# A nanobody against an archaeal 4'-phosphopantetheinyl transferase domain

The target is an archaeal protein containing a 4'-phosphopantetheinyl transferase domain, and the sequence here may cover just one domain of it. Its site is mostly helical, with acidic side chains from a strand and a short loop alongside.

Target sequence: MVATRYSFINAKIFNYDTISIIMIEGIGVDIEEIQRFKTKKIEKFLNSVFTKREIAYCENKKDPSMSLAGKFCAKEAVIKASKKALSPREIEILNKKDGKVKVYISGSYKKNILCSISHTKRNAIAFVIISA

Starting nanobody (VHH): DVQLVESGGGLVHPGGSLRLSCAASGRTFSTLNMGWFRQAPGKDREFVAAIRWSGGTTYYADSVQGRFTISRDNDKNSVYLQMNSLKPEDTAVYYCAAGYLKSGYRSAATYNYWGRGTQVTVSS

Computed backbone of the complex, before any changes:
């Protein structure tokens, strides 16, 4: 009698406990000098990269250049981490009241895109993880 | 706005060379990352080469590595593509591109400005 191959497939390995496994699809980091964002001649550059909401937010900060540099780094980090072709304005970096960063792609909040931004007096850095 | 105009395309025999030029208008050329893309008939536009605005770092598609050289001249607001050892598969319209971001330099979506293109034909 030939045993069927399916008797070896019916092992009960798959249904113990629910195990949450975080799958990282991408990682990105970027650093920029804040001075790059301080010149009056960069207005065309700002409008090509940032949304109006991002600009309005940054212009209300004590140091607008620092906030702009942080969001710029975040966009660069998202693009580096993403397998998708993204334009700079498709990526929107917004802040909650608690200061946490939320990433939007084409107007949709992406909770699987985690972003953190930090600054010194001279540099901004952003780190991004994209999970499944 | 930044306007990009390519020139230097033409017909060349296999093994030959061409130098493409891209002249940029506008005051911000020195802050732009520059790239070359190409599109053969019936195919998608593909990355060829890129050069960063600072530091001069260059990138190439595997298919052109060692044969093509990208360079820039900020005083002349120009970027160049020296194409040596040309092959029939290099036949395409070549597009100059410019953008403010350096990440995703292989993706057309990251570039803000595009030229109209110049034809390169490699044929016996």
């Amino acid at each position: 009698m030939v045993a069927t191959r399916y008797s070896f497939i019916n092992a009960k390995i798959f249904n113990y406990d629910t195990i949450s496994i975080i799958m990282i699809e991408g990682i990105g980091v970027d650093i920029e000098e804040i001075q790059r964002f301080k010149t009056k001649k960069i207005e065309k550059f700002l409008n090509s990269v940032f949304t109006k909401r991002e600009i309005a937010y940054c212009e209300n900060k004590k140091d607008p250049s620092m906030s702009l540099a942080g969001k710029f780094c975040a966009k660069e980090a998202v693009i580096k981490a993403s397998k998708k072709a993204l334009s700079p304005r498709e990526i929107e970096i917004l802040n909650k009241k608690d200061g946490k960063v939320k990433v939007y792609i084409s107007g949709s909040y992406k909770k699987n895109i985690l972003c953190s931004i930090s600054h010194t007096k001279r540099n901004a850095i952003a780190f991004v993880i994209i999970s499944a | 706005d930044v306007q990009l105009v390519e020139s230097g395309g033409g017909l060349v025999h296999p093994g030959g060379s061409l130098r493409l030029s891209c002249a940029a208008s506008g005051r911000t050329f020195s802050t732009l990352n520059m790239g070359w893309f190409r599109q053969a008939p019936g195919k998608d536009r593909e990355f060829v080469a890129a050069i960063r605005w600072s530091g001069g770092t260059t990138y190439y598609a595997d298919s052109v590595q060692g044969r093509f050289t990208i360079s820039r001249d900020n005083d002349k607001n120009s970027v160049y593509l020296q194409m040596n050892s040309l092959k029939p598969e290099d036949t395409a319209v070549y597009y100059c591109a410019a953008g403010y971001l350096k990440s995703g330099y292989r993706s057309a979506a990251t570039y803000n400005y595009w030229g109209r293109g110049t034809q390169v034909t490699v044929s016996s």

All structures and binding outcomes here are computed predictions, not laboratory measurements. Numbering runs sequentially along each chain and follows no antibody scheme. Every change is made in the binder, and each mutant is built on and compared with the incumbent, the best design so far.

## The CDR3 core and the CDR1 flank

Binder Leu101, in CDR3, rests against target Val49, Phe72, Glu76 and Pro88. True or false: p.Leu101Val would boost affinity? False; predicted affinity stays level, and the starting design remains the incumbent. Valine loses target Val49 but keeps the other partners, which suggests that a smaller nonpolar side chain still covers enough of this largely hydrophobic patch.

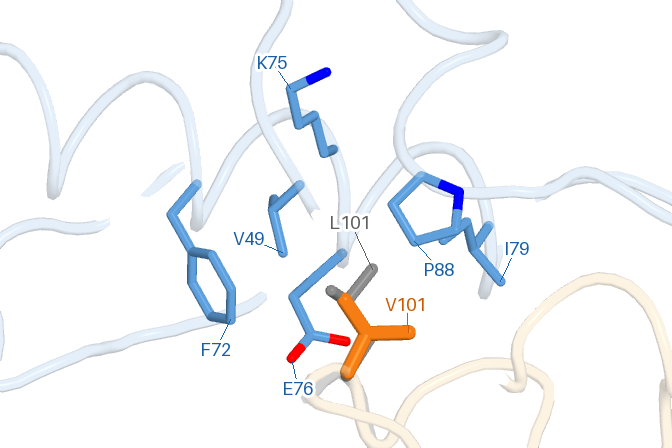
The p.Leu101Val change, with the old side chain gray, the new one orange, and target residues including Val49, Phe72 and Pro88 blue. In every panel, a dashed line is a polar contact in that particular model; the text counts only contacts that most of the models share.

Binder Arg27, in CDR1, makes no lasting contact with the target. Is binding preserved in the p.Arg27Trp mutant? No, it is predicted to fall. The mutant cannot be placed reliably on the target, and the contacts do not explain why trading this charge for a large ring should matter.

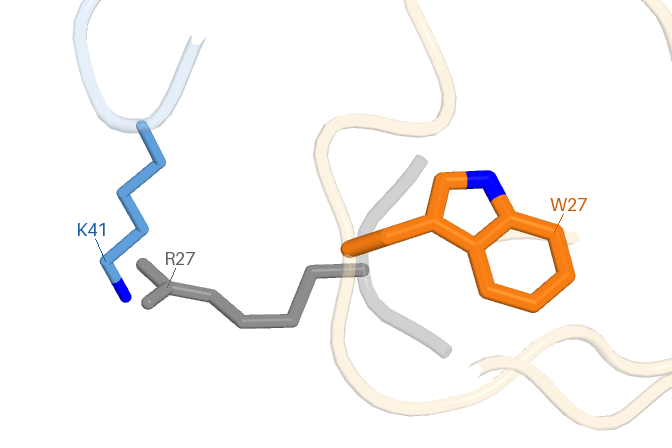
The p.Arg27Trp change beside target Lys41.

Binder Leu101 sits in the patch around target Phe72, while binder Thr110 leans on target Ile79. Gain, loss or no change from p.Leu101Thr with p.Thr110Tyr? A predicted loss, with no dependable binding geometry. Threonine may be too polar for the patch or tyrosine too bulky for its place, but the two effects cannot be separated.

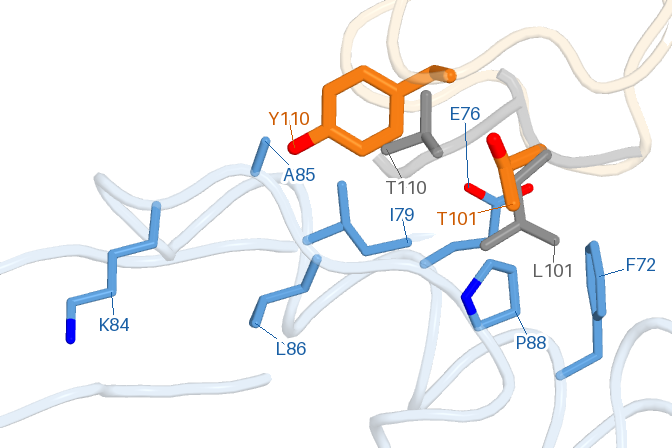
The p.Leu101Thr and p.Thr110Tyr changes among target residues including Phe72, Ile79, Leu86 and Pro88.

If we introduce p.Leu101Asn alone, replacing the leucine that touches target Val49, Phe72, Glu76 and Pro88, should we expect the binder to improve? No, expect a decline, and the new contacts are uncertain. Asparagine is close to leucine in size and the smaller valine is tolerated, so the likely cost is burying a polar amide among nonpolar neighbours.

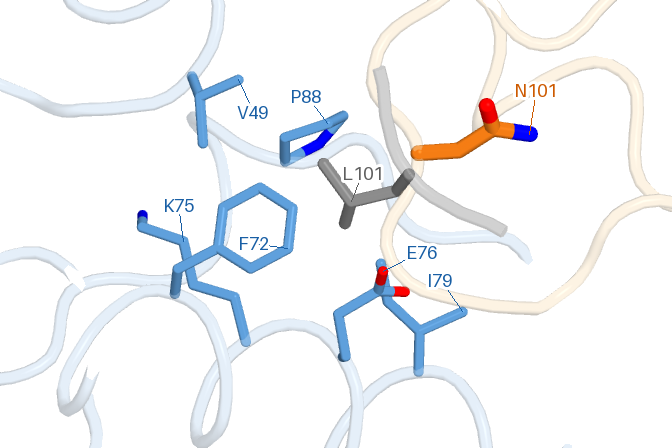
The p.Leu101Asn mutant laid onto the incumbent's pose, with target Val49, Phe72, Glu76 and Pro88.

Binder Ala109 lies against Ala85 and Leu86 of the target loop, and binder Leu101 against the hydrophobic patch. True or false: p.Leu101His with p.Ala109Met would raise affinity? False; computed affinity goes down, and no trustworthy pose emerges. Histidine's polar ring may suit the patch poorly, or the long methionine may crowd the loop.

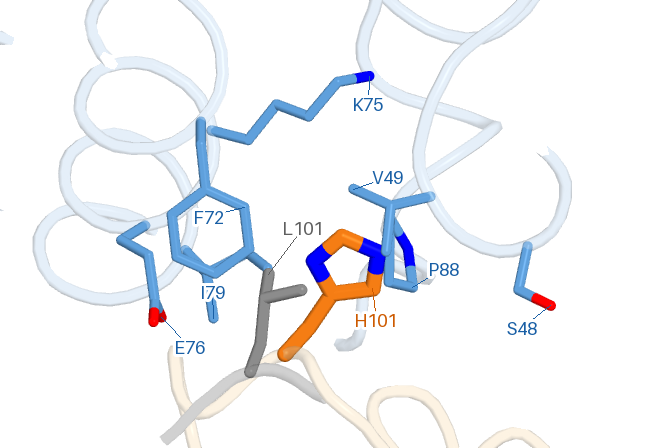
The p.Leu101His change overlaid on the incumbent's pose, near target Val49, Phe72 and Ile79.

Binder Tyr100 lies across target Phe45, Ser48 and Val49, and its backbone hydrogen-bonds to target Arg36. Next to it, Leu101 occupies the patch. Does binding survive p.Tyr100Gln with p.Leu101Trp? No, it is reduced in the prediction, which leaves the binder's placement unclear. Glutamine gives up an aromatic face and tryptophan may be oversized, so either could be responsible.

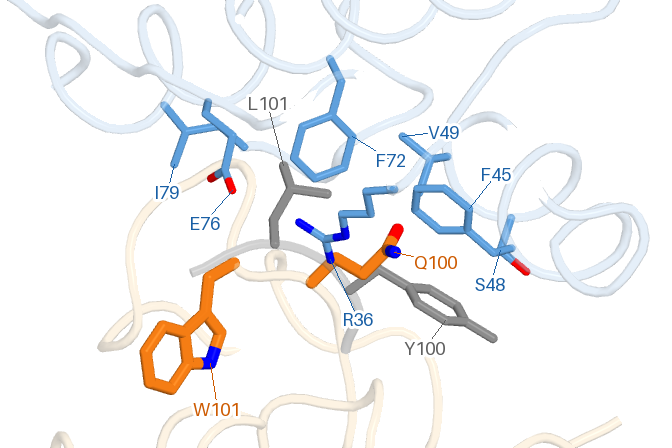
The p.Tyr100Gln and p.Leu101Trp changes laid onto the incumbent's pose, with target Arg36, Phe45, Val49 and Phe72.

## Along the CDR3 loop

Binder Gly99 has no regular partner on the target but directly precedes Tyr100. Gain, loss or no change from p.Gly99Arg? A modelled loss. There is no reliable pose, so contacts offer no explanation. Possibly the loop needs glycine's small size or backbone freedom to hold its shape.

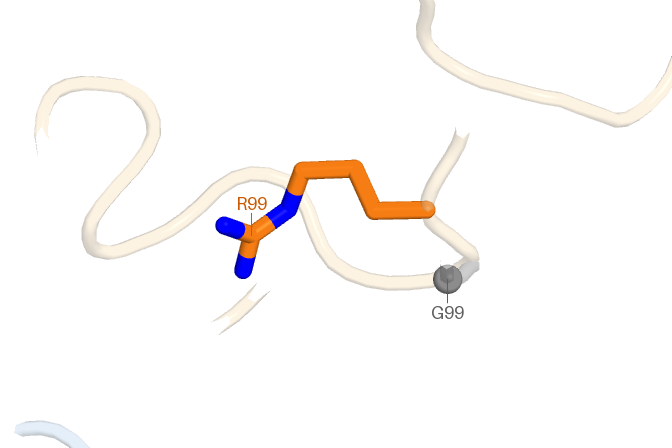
The p.Gly99Arg change, with no target residue close enough to be drawn.

Binder Ser103 hydrogen-bonds to both the backbone and side chain of target Glu76 and nestles against target Ile79 and Lys80. Binder Ala109 meets target Ala85 and Leu86. If we introduce p.Ser103Asp with p.Ala109Ser, should the binder improve? No, a decline is expected, and the complex is poorly defined. Aspartate would put a negative charge beside Glu76, a plausible cause, though the added polarity at binder position 109 may contribute.

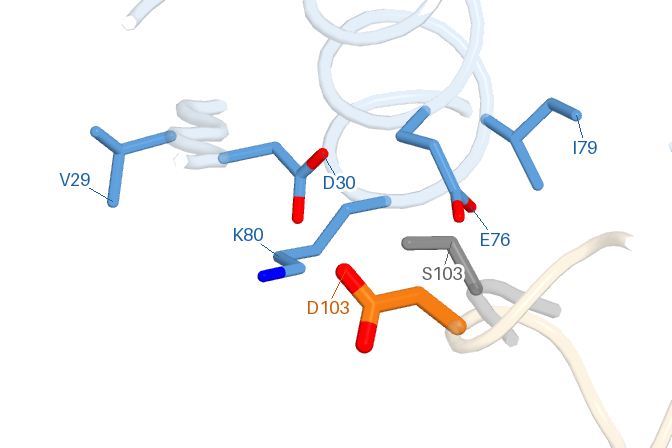
The p.Ser103Asp change superposed on the incumbent's pose, with target Asp30, Glu76, Ile79 and Lys80.

Binder Ser107 grazes target Ala85, and binder Asn112 hydrogen-bonds to the backbone of target Ser48. True or false: p.Ser107Ile with p.Asn112Thr would strengthen binding? False; predicted affinity drops, and the new contacts cannot be read with confidence. Isoleucine may be too bulky at the rim, or threonine too short to keep the hydrogen bond.

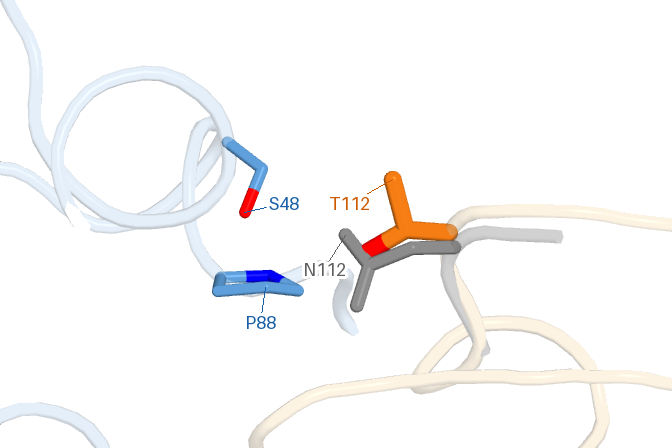
The p.Asn112Thr change with target Ser48 and Pro88.

Binder Thr110 touches target Ile79. Is binding preserved in the p.Thr110Asn mutant? No, it is computed to weaken, with no settled position for the binder. Threonine's methyl group probably suits the nonpolar isoleucine better than an amide does.

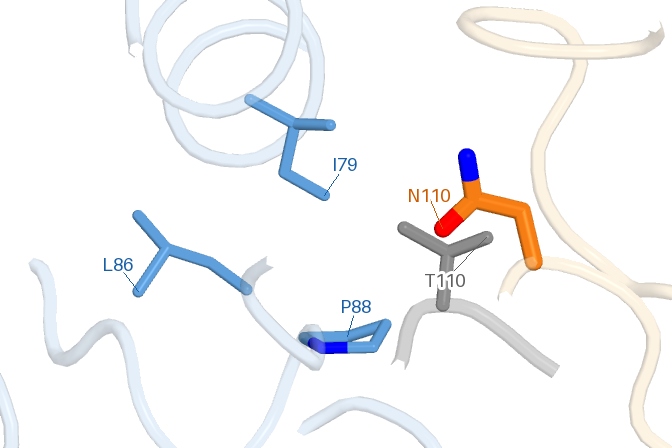
The p.Thr110Asn change with target Ile79, Leu86 and Pro88.

Binder Tyr100 covers target Phe45, Ser48 and Val49, while binder Ala109 abuts target Ala85 and Leu86. Gain, loss or no change from p.Tyr100Trp with p.Ala109Asp? A loss is predicted, and the pose is uncertain. The larger ring may fit badly, or a charge may be costly against the nonpolar loop residues; this pair cannot tell us which.

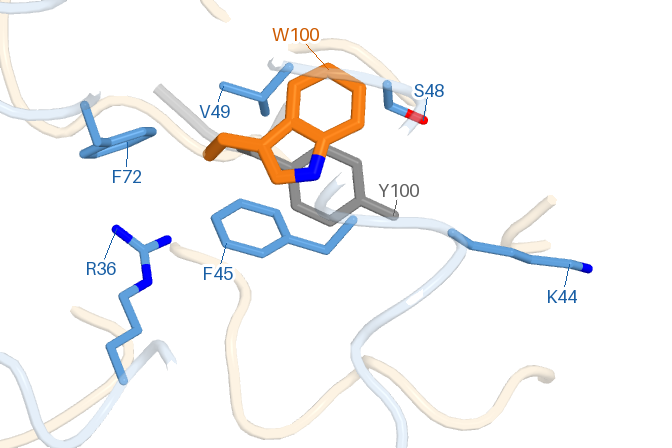
The p.Tyr100Trp change among target residues including Arg36, Phe45, Ser48 and Val49.

Binder Leu101 still contacts target Val49, Phe72, Glu76 and Pro88. If we introduce p.Leu101Phe, should we expect the binder to improve? Yes, improvement is expected, and this mutant becomes the incumbent. Phenylalanine keeps those partners and also reaches target Lys75 and Ile79, so its flat, nonpolar ring probably fills the patch more completely.

The predicted gain comes despite losses elsewhere. Binder Asp1 gives up a salt bridge to target Lys44, binder Thr110 leaves target Ile79, and binder Asn112 loses its hydrogen bond to target Ser48.

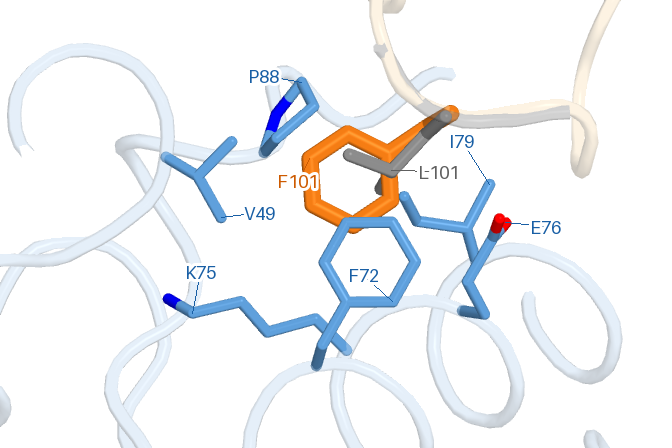
The p.Leu101Phe change with target Val49, Phe72, Lys75, Glu76, Ile79 and Pro88.

## The rim at target Ala85 and Arg36

In the incumbent, now carrying Phe101, Ser107 only brushes target Ala85. True or false: p.Ser107Leu would boost affinity? False; modelled affinity goes down. Leucine does settle against Ala85, and the backbone of binder Thr31 gains a hydrogen bond to target Arg36, but binder Ala109 loses its own contact with Ala85. The leucine appears to displace a neighbour, so its new contact need not add anything overall.

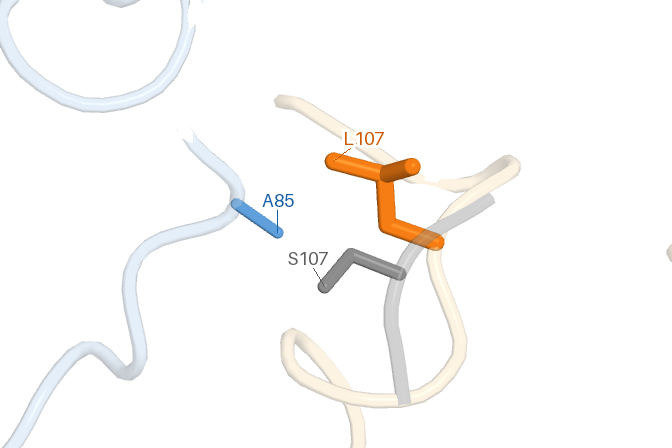
The p.Ser107Leu change beside target Ala85.

Binder Trp53, in CDR2, makes only glancing contact with target Arg36 in the incumbent. Is binding preserved in the p.Trp53Asp mutant? Preserved and improved, by prediction, so Asp53 joins Phe101 in the incumbent. Aspartate forms a salt bridge with Arg36. A complementary charge likely makes better use of this arginine than a large ring that scarcely reaches it.

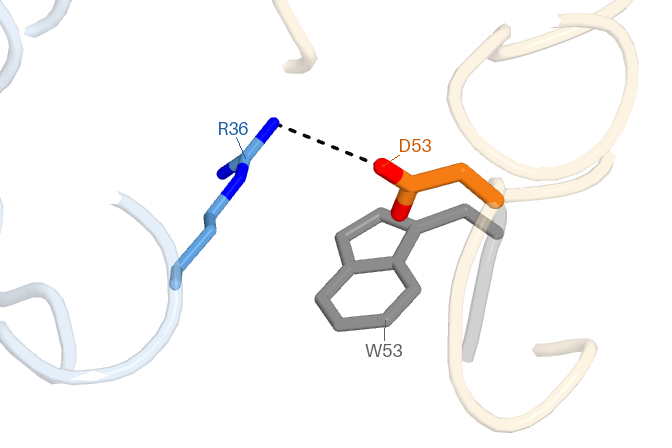
The p.Trp53Asp change beside target Arg36.

## The target loop and the adjoining patch

Binder Ala108 has no persistent target contact, and binder Ala109 now rests on target Ala85. Gain, loss or no change from p.Ala108Pro with p.Ala109Val? A predicted gain, and both changes pass into the incumbent. Valine spans target Ala85, Leu86 and Ser87, while proline still has no steady partner. The branched side chain may fit the target loop better, and proline may stiffen CDR3, but neither is tested alone.

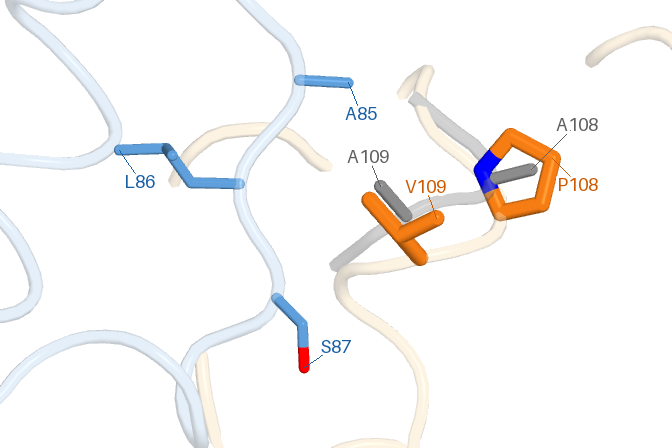
The p.Ala108Pro and p.Ala109Val changes with target Ala85, Leu86 and Ser87.

Binder Phe101 fills the patch around target Phe72, and binder Asn112 now just skims target Arg89. If we introduce p.Phe101Tyr with p.Asn112Trp, should the binder improve? No, expect no meaningful change, so the incumbent stays. Tyrosine keeps phenylalanine's partners, tryptophan lies against target Pro88 and Arg89, and binder Thr110 also picks up Pro88. Both changes may be neutral, or the added packing may offset a cost of placing a hydroxyl in the patch.

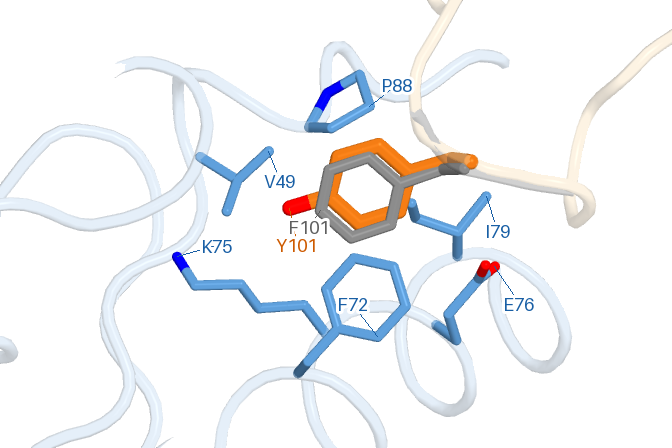
The p.Phe101Tyr change among target residues including Val49, Phe72, Lys75 and Ile79.

## The whole interface

The best design carries p.Trp53Asp, p.Leu101Phe, p.Ala108Pro and p.Ala109Val. It is predicted to bind far better than the starting nanobody, with moderate confidence in the modelled interface.

Final sequence: DVQLVESGGGLVHPGGSLRLSCAASGRTFSTLNMGWFRQAPGKDREFVAAIRDSGGTTYYADSVQGRFTISRDNDKNSVYLQMNSLKPEDTAVYYCAAGYFKSGYRSPVTYNYWGRGTQVTVSS

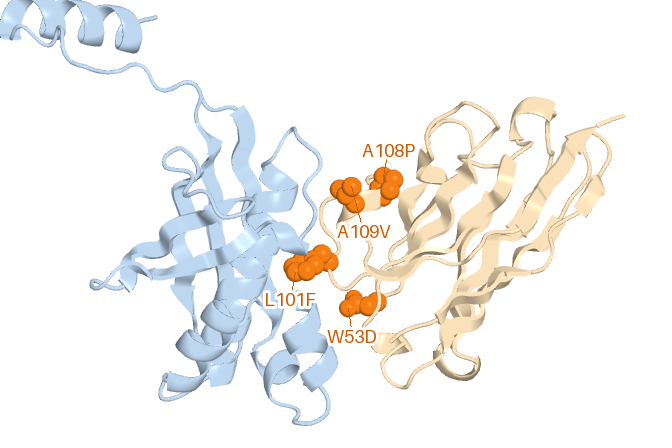
The whole final complex, with the target pale blue, the binder pale orange, and side chains that differ from the start as orange spheres.

What does this target want from a binder? The predictions favor an interface carried by binder positions 100 to 103. Tyr100 supplies an aromatic face for target Phe45, Ser48 and Val49. Position 101 does best with a phenylalanine-sized ring in the patch around target Phe72. Binder Lys102 offers a positive charge to target Asp30, Glu32 and Glu76, although it is never varied, so its importance is inferred from its salt bridges. Binder Ser103 provides a small, neutral hydrogen-bonding partner for target Glu76.

Around that core, the predictions favor an acidic side chain at binder position 53, facing target Arg36, and the binder pair Pro108 and Val109, which sets a compact nonpolar group against the target loop.

They disfavor a polar amide at binder position 101 or 110, and bulky replacements such as arginine at 99, leucine at 107 and tryptophan at 27. Acidic side chains at binder positions 103 and 109, and replacements for Tyr100, also call for caution, though that evidence comes only from paired changes.